# Tuning a minibinder against an LprI domain protein

The target is a lysozyme inhibitor LprI N-terminal domain-containing protein from Methylobacteriaceae: MKQASRAVLLALLLVLPAHAAPRADYEGIWAQTKAECEDDEGPNSRTLIDMAGKAGPLFDQYENHCRIEKVTGSGGTHELKLRCFEFWEEFRKKNGESRRTTARLVQNGAQSLRIDGKTYVRCLR

The starting design is a helical minibinder of 83 residues: GWRAYEREFRGLAAQAEEAMRRLQAGDPAMEAVVRALLAQLRGVYYAVKREYPRELKTNRDARNFFIFMRRFINRQQFLLRQQ

Backbone model:
Amino acid sequence: MKQASRAVLLALLLVLPAHAAPRADYEGIWAQTKAECEDDEGPNSRTLIDMAGKAGPLFDQYENHCRIEKVTGSGGTHELKLRCFEFWEEFRKKNGESRRTTARLVQNGAQSLRIDGKTYVRCLR
Amino acid sequence: GWRAYEREFRGLAAQAEEAMRRLQAGDPAMEAVVRALLAQLRGVYYAVKREYPRELKTNRDARNFFIFMRRFINRQQFLLRQQ
């Protein structure tokens, strides 16, 4: 058996699972009401949870832009370990004041998610 | 006082809005200008946060200005993300 064949298979497995990984039920765009799904400028604006996007594992809210550093839990209950910035440019550059915090997610069906005890509905798109 | 920071912020904000309009109209050199102005605006924000913590708790006008600064900076950064 050739060593190169095992290395190629390992490389392919590492690449393929990253591209084909199913999205978690908590990923998506969430808002406290359906009307707020189009609001990206105010304190009640939408929340984005995106594990696979170009910005990396992302928990993004109004004035709270976070890298998801770890996810624990299963079924409908998860805890996110976050590193958060008040401003997107500081998040993007990984430069500026940040804080470590957590978010607790409780999924209630495909259209409802509680984040730290607040109820959110799923937005289209 | 903090009202001097308010005047400074509003002046820089007007310049940032103009630079953003030019960027959206197709002048790519304006991206660096907007980013530099946003860094200055964040500097004012942090200066107010550091120097006037009591006023931010007890004075509605100071608190409204603080909220305005944070909202304005985040909106401009959101617009940059769309470019």
């Amino acid at each position: 058996m050739k060593q190169a064949s095992r290395a190629v298979l390992l490389a392919l497995l590492l690449v393929l699972p990253a591209h084909a990984a199913p999205r978690a039920d908590y990923e998506g765009i969430w808002a406290q009401t359906k009307a707020e799904c189009e609001d990206d400028e105010g304190p009640n604006s939408r929340t984005l949870i995106d594990m696979a996007g170009k910005a990396g594992p992302l928990f993004d809210q109004y004035e709270n832009h976070c890298r998801i550093e770890k996810v624990t839990g299963s079924g409908g209950t998860h805890e996110l370990k976050l590193r958060c910035f008040e401003f997107w440019e500081e998040f993007r550059k990984k430069n500026g004041e940040s804080r470590r915090t957590t978010a607790r997610l409780v999924q209630n069906g495909a259209q409802s998610l509680r984040i730290d005890g607040k109820t959110y509905v799923r937005c289209l798109r | 006082g903090w009202r001097a920071y308010e005047r400074e912020f509003r002046g820089l904000a007007a310049q940032a809005e103009e630079a953003m309009r030019r960027l959206q109209a197709g002048d790519p050199a304006m991206e660096a200008v907007v980013r530099a102005l946003l860094a200055q605006l964040r500097g004012v924000y942090y200066a107010v946060k550091r120097e006037y913590p009591r006023e931010l708790k007890t004075n509605r006008d100071a608190r409204n200005f603080f909220i305005f600064m944070r909202r304005f900076i985040n909106r401009q950064q959101f617009l940059l993300r769309q470019q």

The site is largely acidic. Target residues E86, E89 and E90 flank the aromatic pair F87 and W88, where a loop runs into a helix. Nearby loops present D40, E41, Y62, E63 and E97, and strands contribute D60 and H65. The binder meets this surface with helix 2, whose contacts run from position 35 to 49, and helix 4, from 70 to 81.

Every structure and binding effect described here is computed, and none has been measured. Each trial mutates the best design so far, called the reference, and is compared with it. Mutated positions always belong to the binder.

## Helix 2 and the acidic rim

Trial 1 changes V to T at position 34 and is predicted to boost binding. Neither side chain keeps a steady contact with the target. Threonine retains valine's branched shape while adding a hydroxyl, but the contacts do not explain the gain. T34 is carried forward in the new reference.

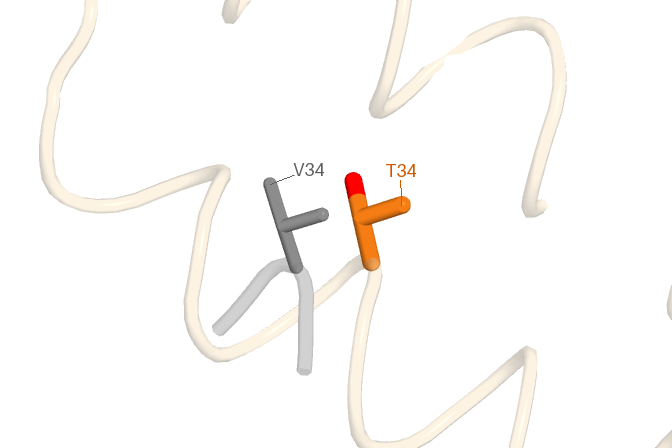
V to T at position 34, with the old side chain gray and the new one orange; target residues, blue in these close-ups, are too distant to appear here. The close-ups each come from a single predicted structure, whose polar contacts are dashed; some don't hold up in repeat predictions, and the text doesn't count them.

Trial 2 combines Y to K at position 46, R to H at position 75 and Q to E at position 77. Computed binding goes up sharply. Binder Y46 lies against target F87, E90 and E97 and hydrogen bonds to E90, whereas K46 forms a salt bridge with E90. H75 stays against target E41, trading a salt bridge for a hydrogen bond.

Binder E77 keeps the packing on target E89 and adds hydrogen bonds to the backbone of W88 and E89. Backbone NH groups at the start of a helix are good partners for a carboxylate, which may explain how an acid fits on this acidic surface. No mutation can be credited alone, and all three enter the reference.

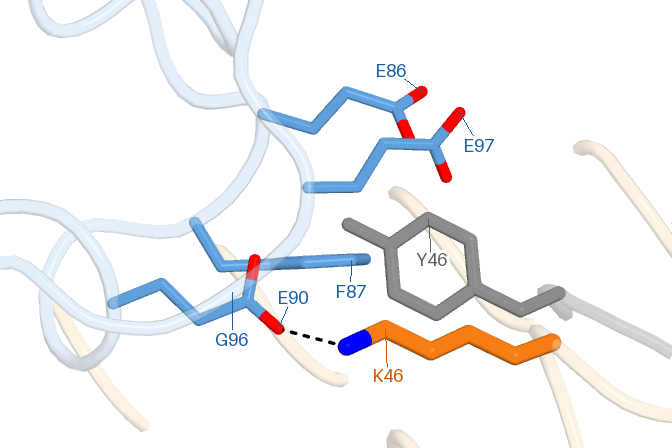
Y to K at position 46, with target E86, F87, E90 and E97.

## Helix 4 and the surface around F87

With F to P at position 78, trial 3 is predicted to bind far more weakly. Binder F78 rests on target D40 and E41, and the variant cannot be placed reliably on the target. Proline lacks the backbone NH needed for helical hydrogen bonding, so it probably distorts helix 4 and displaces its other contacts.

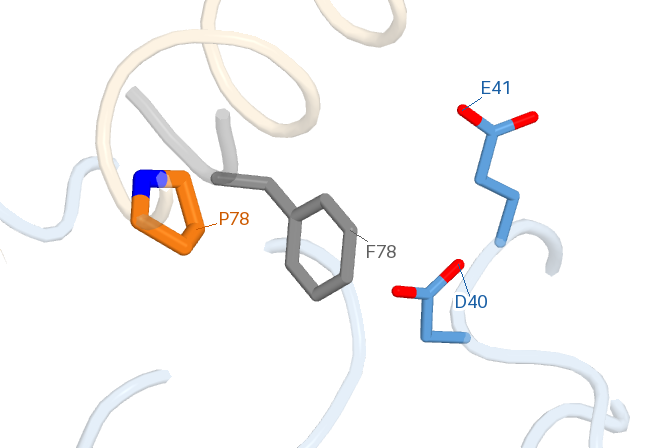
F to P at position 78, beside target D40 and E41.

Trial 4 introduces K to R at positions 46 and 49, I to E at position 73 and F to I at position 78. The result is a much poorer predicted binder, with no dependable bound structure. In the reference, the lysines pair with target glutamates, F78 covers target D40 and E41, and I73 sits on target F87. The arginines preserve charge, so a carboxylate at the hydrophobic contact of position 73 is a likelier culprit, though it is not isolated.

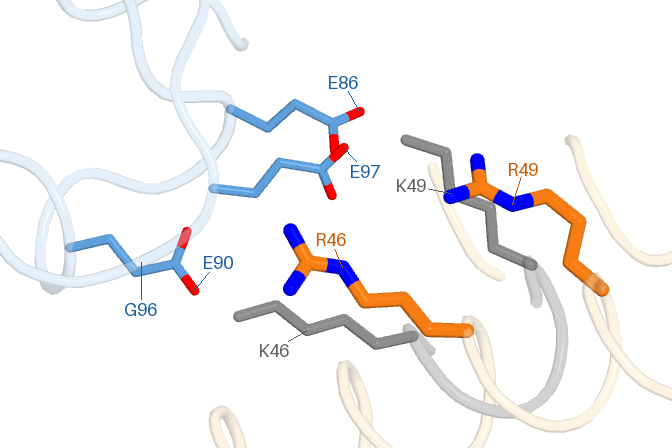
K to R at positions 46 and 49, overlaid on the earlier design's pose, with target E86, E90 and E97.

Trial 5 makes Y to F at position 45, R to K at positions 70 and 81, and F to Y at position 78. Computed binding goes down. Binder F45 loses the hydrogen bond to target E86, K70 the salt bridge to E63, and K81 the salt bridge to D60. Y78 gains a hydrogen bond to target D40, apparently too little to compensate. Even conservative mutations can together strip away much of the polar network.

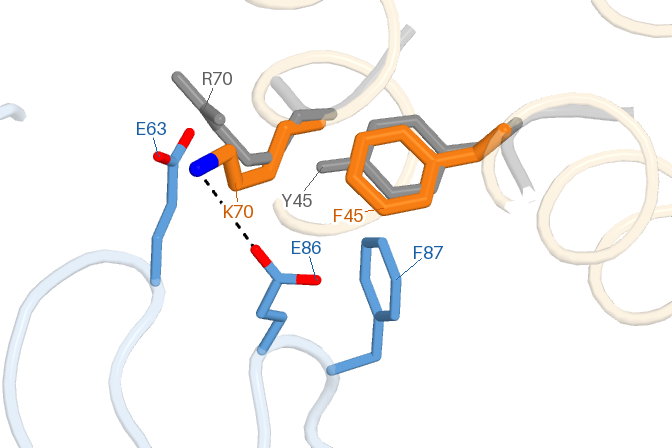
R to K at position 70 and Y to F at position 45, with target E63, E86 and F87.

Trial 6, R to H at position 70, is predicted to diminish binding. Histidine still contacts target E63 and F87 and hydrogen bonds to the E86 backbone, but arginine's salt bridges to E63 and E86 are gone. Binder R71 picks up E63, while R42 and K49 lose their bridges to target E90 and E97. A short, mostly neutral side chain seems a poor match here.

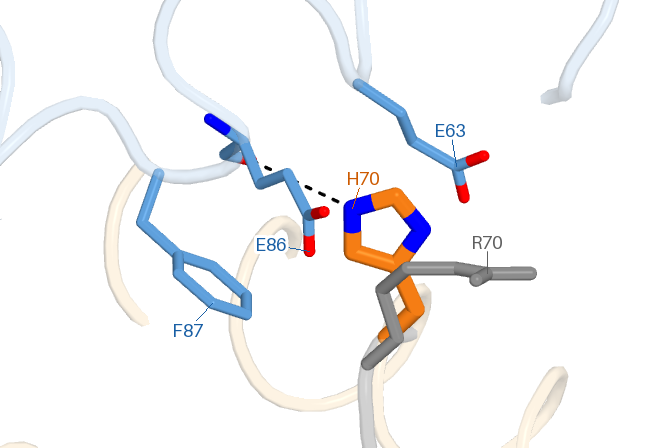
R to H at position 70, among target E63, E86 and F87.

In trial 7, Y to H at position 45, E to R at position 77, L to N at position 80 and R to W at position 81 greatly diminish predicted binding. No trustworthy pose emerges. Binder L80 only grazes target E89, but E77 holds the target backbone at W88 and E89, and R81 pairs with target D60. Replacing these last two is a plausible cause, although Y45's contacts with target E86 and F87 are also at stake.

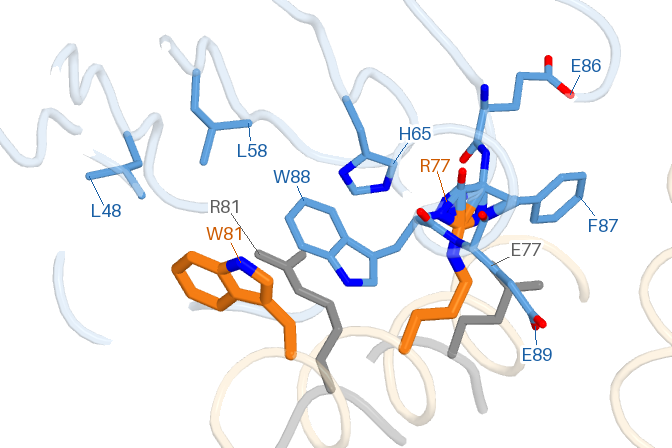
E to R at position 77 and R to W at position 81, with target L58, H65, F87, W88 and E89.

Trial 8 brings together R to E at position 35, N to Q at position 74 and F to W at position 78. Computed binding falls steeply, and the binder's placement becomes uncertain. E35 would face a like charge where R35 pairs with target E89. Binder N74 hydrogen bonds to target H65 and the E86 backbone, a geometry that glutamine's extra methylene could spoil. The bulkier W78 may also contribute.

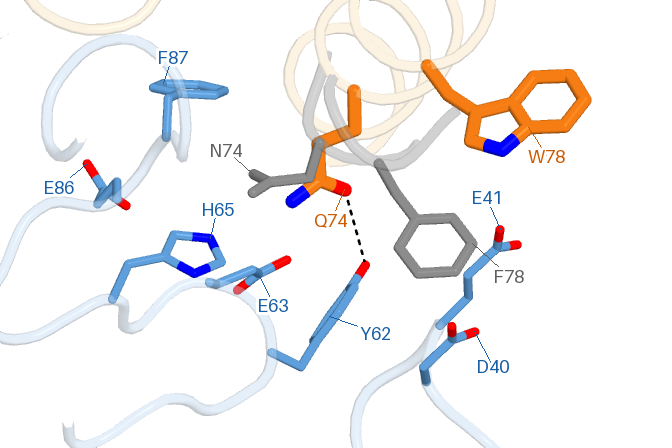
N to Q at position 74 and F to W at position 78, with target D40, E41, H65, E86 and F87.

Trial 9 carries Y to F at position 45, N to H at position 74, H to R at position 75 and F to N at position 78. It is a poorer predicted binder. H74 leans on target Y62, giving up asparagine's hydrogen bonds and its packing on E63 and F87. N78 scarcely reaches target D40, and F45 cannot hydrogen bond to target E86. R75 regains a salt bridge with target E41, but the losses appear to outweigh it.

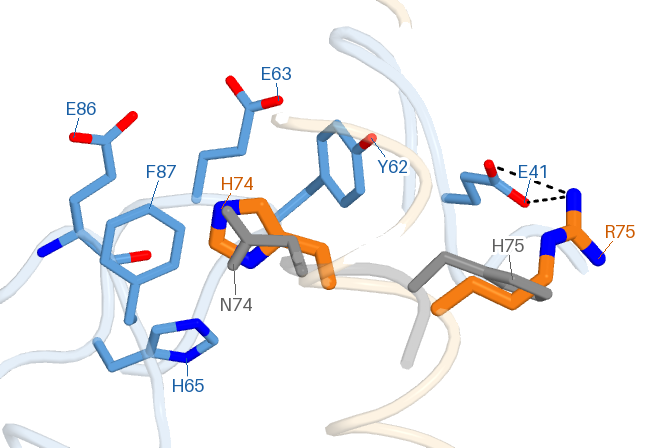
N to H at position 74 and H to R at position 75, with target E41, Y62, E63, H65 and F87.

## Charge pairs along both helices

After F to R at position 78 in trial 10, computed binding is about the same. Arginine keeps the packing on target D40 and E41, and adds a salt bridge to D40 and a hydrogen bond to its backbone. The cost of stripping water from charged groups may cancel the benefit. The reference keeps F78.

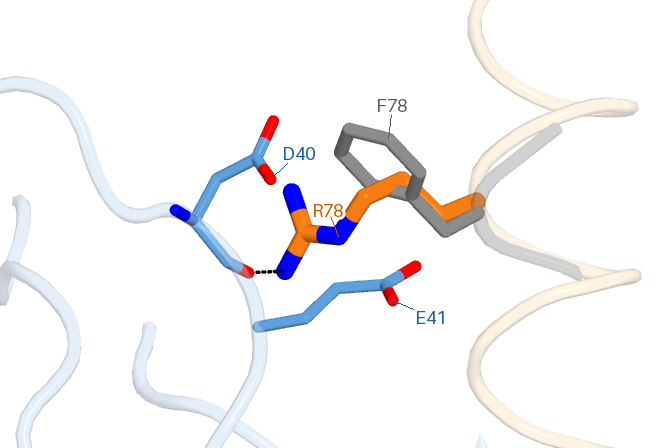
F to R at position 78, next to target D40 and E41.

Trial 11 changes R to H at position 35 and leaves predicted binding essentially unchanged. Arginine forms a salt bridge with target E89 but also sits near the positive target R92, while histidine only brushes them. An attraction and a repulsion may be disappearing together. The mutation is not kept.

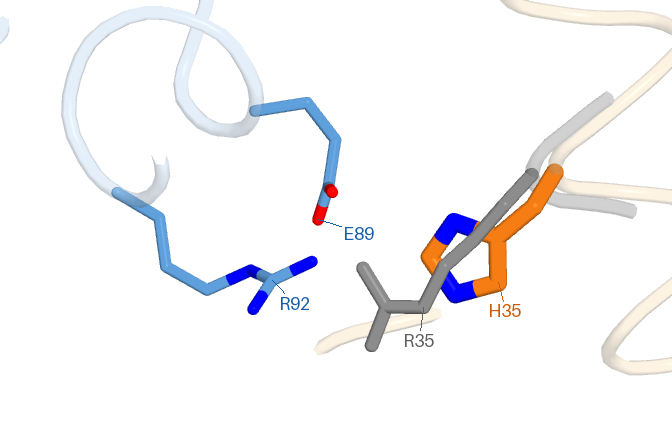
R to H at position 35, with target E89 and R92.

Trial 12, R to K at position 70, is predicted to bind about as tightly as the reference. Lysine reproduces the packing on target E63 and F87 and the salt bridges to E63 and E86. Set beside the histidine in trial 6, this suggests that reach and positive charge are what count. It also suggests that K70 alone does not account for trial 5. R70 stays.

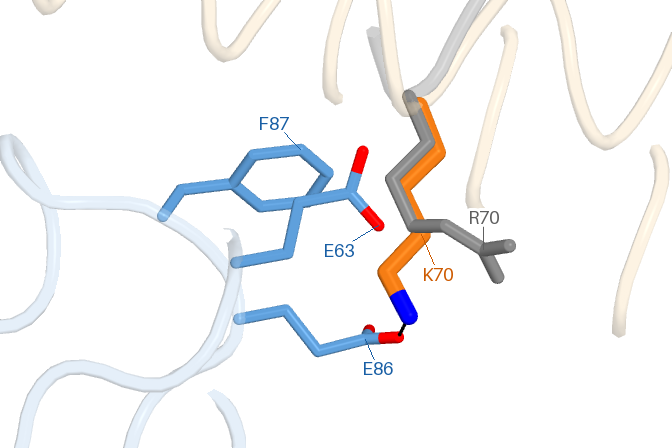
R to K at position 70, with target E63, E86 and F87.

Trial 13 combines N to Q at position 74, H to R at position 75 and L to Y at position 80, and is predicted to bind much more weakly. There is no reliable complex to inspect. Arginine at 75 pairs with target E41 in other designs, and L80 hardly meets the target. Suspicion therefore falls on disturbing N74's hydrogen bonds, as in trial 8, although Q74 is never tested alone.

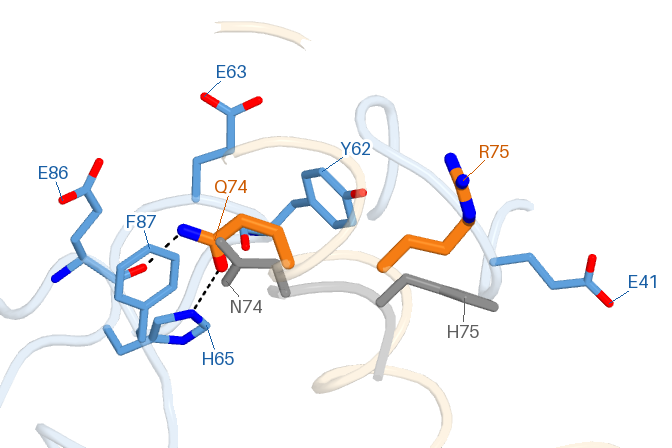
N to Q at position 74 and H to R at position 75, with target E41, E63, H65 and E86.

In trial 14, R to E at position 42 sends computed binding far down. Binder R42 lies against target F87 and forms a salt bridge with E90. Glutamate still touches F87 but puts a negative charge beside E90. Turning attraction into repulsion is the likely cause, and new packing of binder E77 on target F87 and W88 does not make up for it.

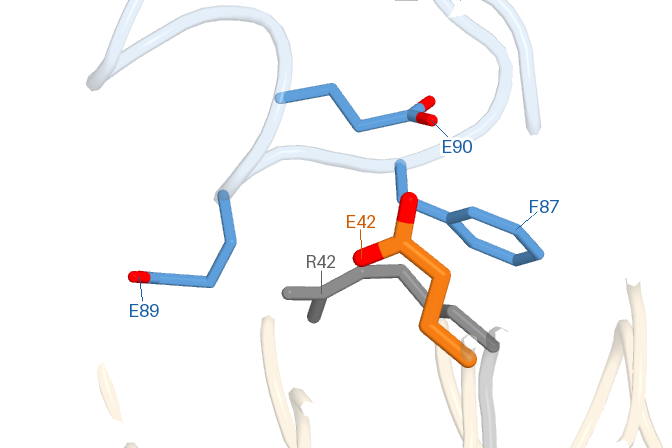
R to E at position 42, with target F87, E89 and E90.

Trial 15 makes R to S at position 35, R to H at position 70 and E to R at position 77. This is a far poorer predicted binder, without a convincing pose. H70 is already unfavorable alone, and S35 is unable to form a salt bridge with target E89. R77, also present in trial 7, has a side chain that cannot accept hydrogen bonds from the target backbone, which may deepen the loss.

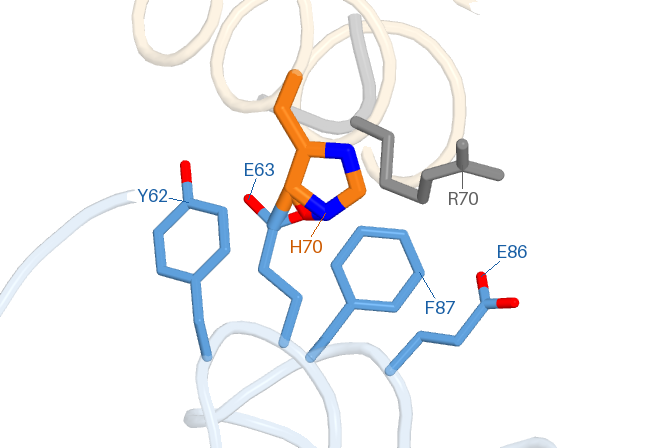
R to H at position 70, with target Y62, E63, E86 and F87.

## Around the target's aromatic residues

Trial 16 introduces R to Y at position 35, E to Q at position 77 and R to V at position 81. Together they are predicted to diminish binding greatly. Packing survives, with Y35 on target E89, V81 on W88 and Q77 on both. However, the salt bridges to target E89 and D60 vanish, as does binder K49's to E97, and Q77 hydrogen bonds to E89 without glutamate's hold on the backbone. Packing seems unable to replace these polar contacts.

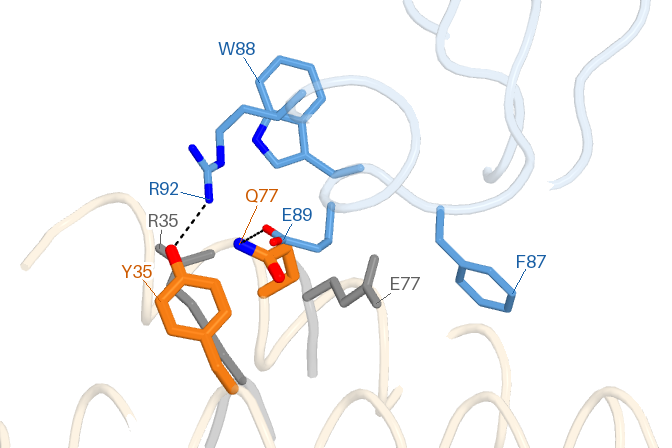
E to Q at position 77 and R to Y at position 35, with target F87, W88, E89 and R92.

With I to L at position 73, trial 17 is predicted to bind more weakly. Both isomers touch target F87, but the surroundings shift. Binder N74 and E77 gain packing, while R42 loses its hold on target E90 and K49 its bridge to E97. Leucine's different branching may seat the binder slightly differently on F87, at the expense of helix 2.

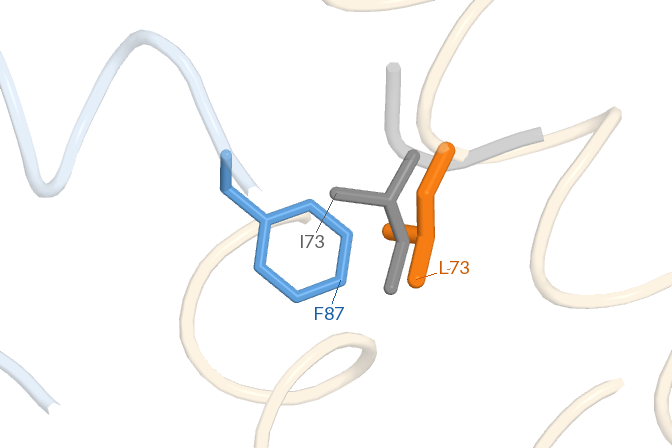
I to L at position 73, against target F87.

Trial 18 changes K to F at position 46, R to N at position 71, I to M at position 73 and L to H at position 80. Computed binding drops a long way, and no bound arrangement is well supported. R71 and L80 make only glancing contacts in the reference. Losing K46's salt bridge to target E90 and reshaping I73's contact with F87 are therefore the more plausible causes.

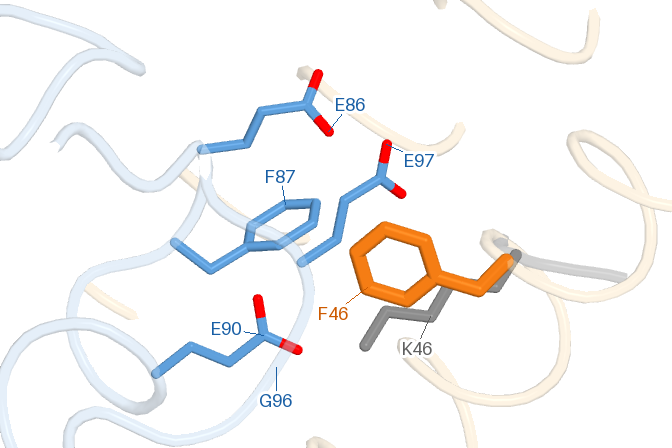
K to F at position 46, with target E86, F87, E90 and E97.

Trial 19 combines A to V at position 16, Y to F at position 45, R to H at position 71 and F to R at position 78. The design is predicted to bind more tightly. Where binder R71 only skims target Y62 and E63, H71 makes backbone hydrogen bonds with both and a further hydrogen bond to Y62. Binder N74 also gains packing on Y62, and R78 now forms salt bridges with both target D40 and E41.

F45 keeps its packing on target E86 and F87 without tyrosine's hydrogen bond, and V16, in helix 1, has no lasting target contact. Since R78 alone makes little difference, H71 or the combination may be responsible, but no variant separates them. All four mutations are kept.

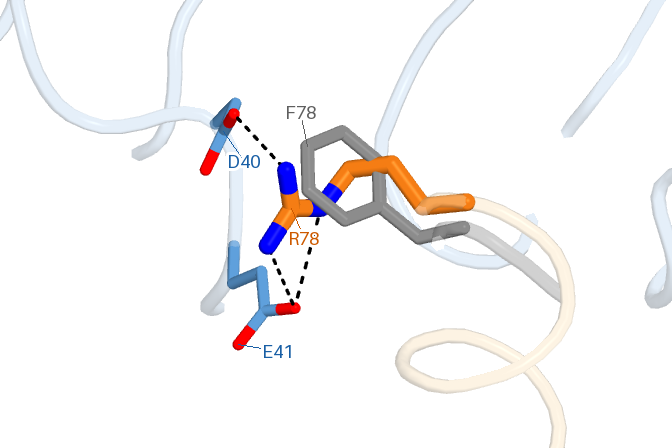
F to R at position 78, with target D40 and E41.

## The whole interface

The best design comes from trial 19 and includes the mutations of trials 1 and 2. It is a far better predicted binder than the start, with a confidently modelled interface.

Its sequence is: GWRAYEREFRGLAAQVEEAMRRLQAGDPAMEAVTRALLAQLRGVFKAVKREYPRELKTNRDARNFFIFMRHFINHQERLLRQQ

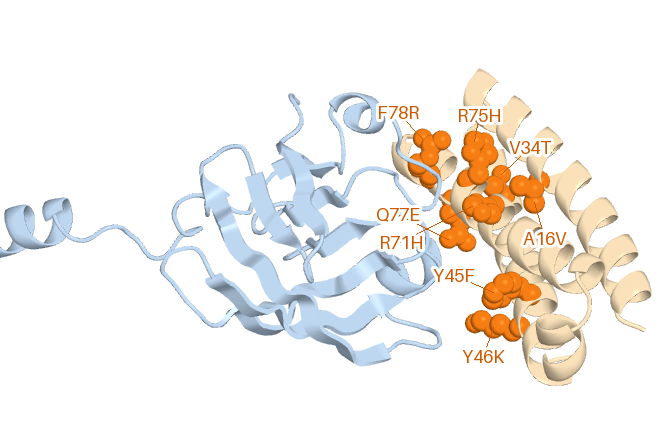
The final complex, with the target pale blue, the binder pale orange and the side chains that differ from the start as orange spheres.

The predictions favor a binder that surrounds target F87 with close packing and meets the nearby acids with positive charges. Binder R42, F45, R70, I73 and N74 all contact F87. Isoleucine is preferred to leucine at 73, and either tyrosine or phenylalanine can serve at 45. Asparagine at 74 supplies hydrogen bonds to target H65 and the E86 backbone, and every variant replacing it is a poorer predicted binder, though each has other mutations too.

Around this center, the favored design has arginine at 42 and lysine at 46 for target E90, lysine at 49 for E86, and arginine at 81 for D60. Position 70 accepts arginine or lysine for target E63 and E86. Hydrogen bonds complete the interface, from H71 to the target's Y62 loop, H75 to E41, and E77 to the backbone of W88 and E89. Support for positions 46, 49, 71, 75, 77 and 81 comes only from combined mutations. Position 35 tolerates histidine as well as arginine, and 78 takes phenylalanine or arginine.

The predictions argue against proline within helix 4, an acid at 42 and histidine at 70. Less directly, they discourage a charge at 73 and replacing N74, E77 or R81. Even on this acidic target, positive charge appears useful only where it can reach a suitable partner while leaving the packing and backbone hydrogen bonds intact.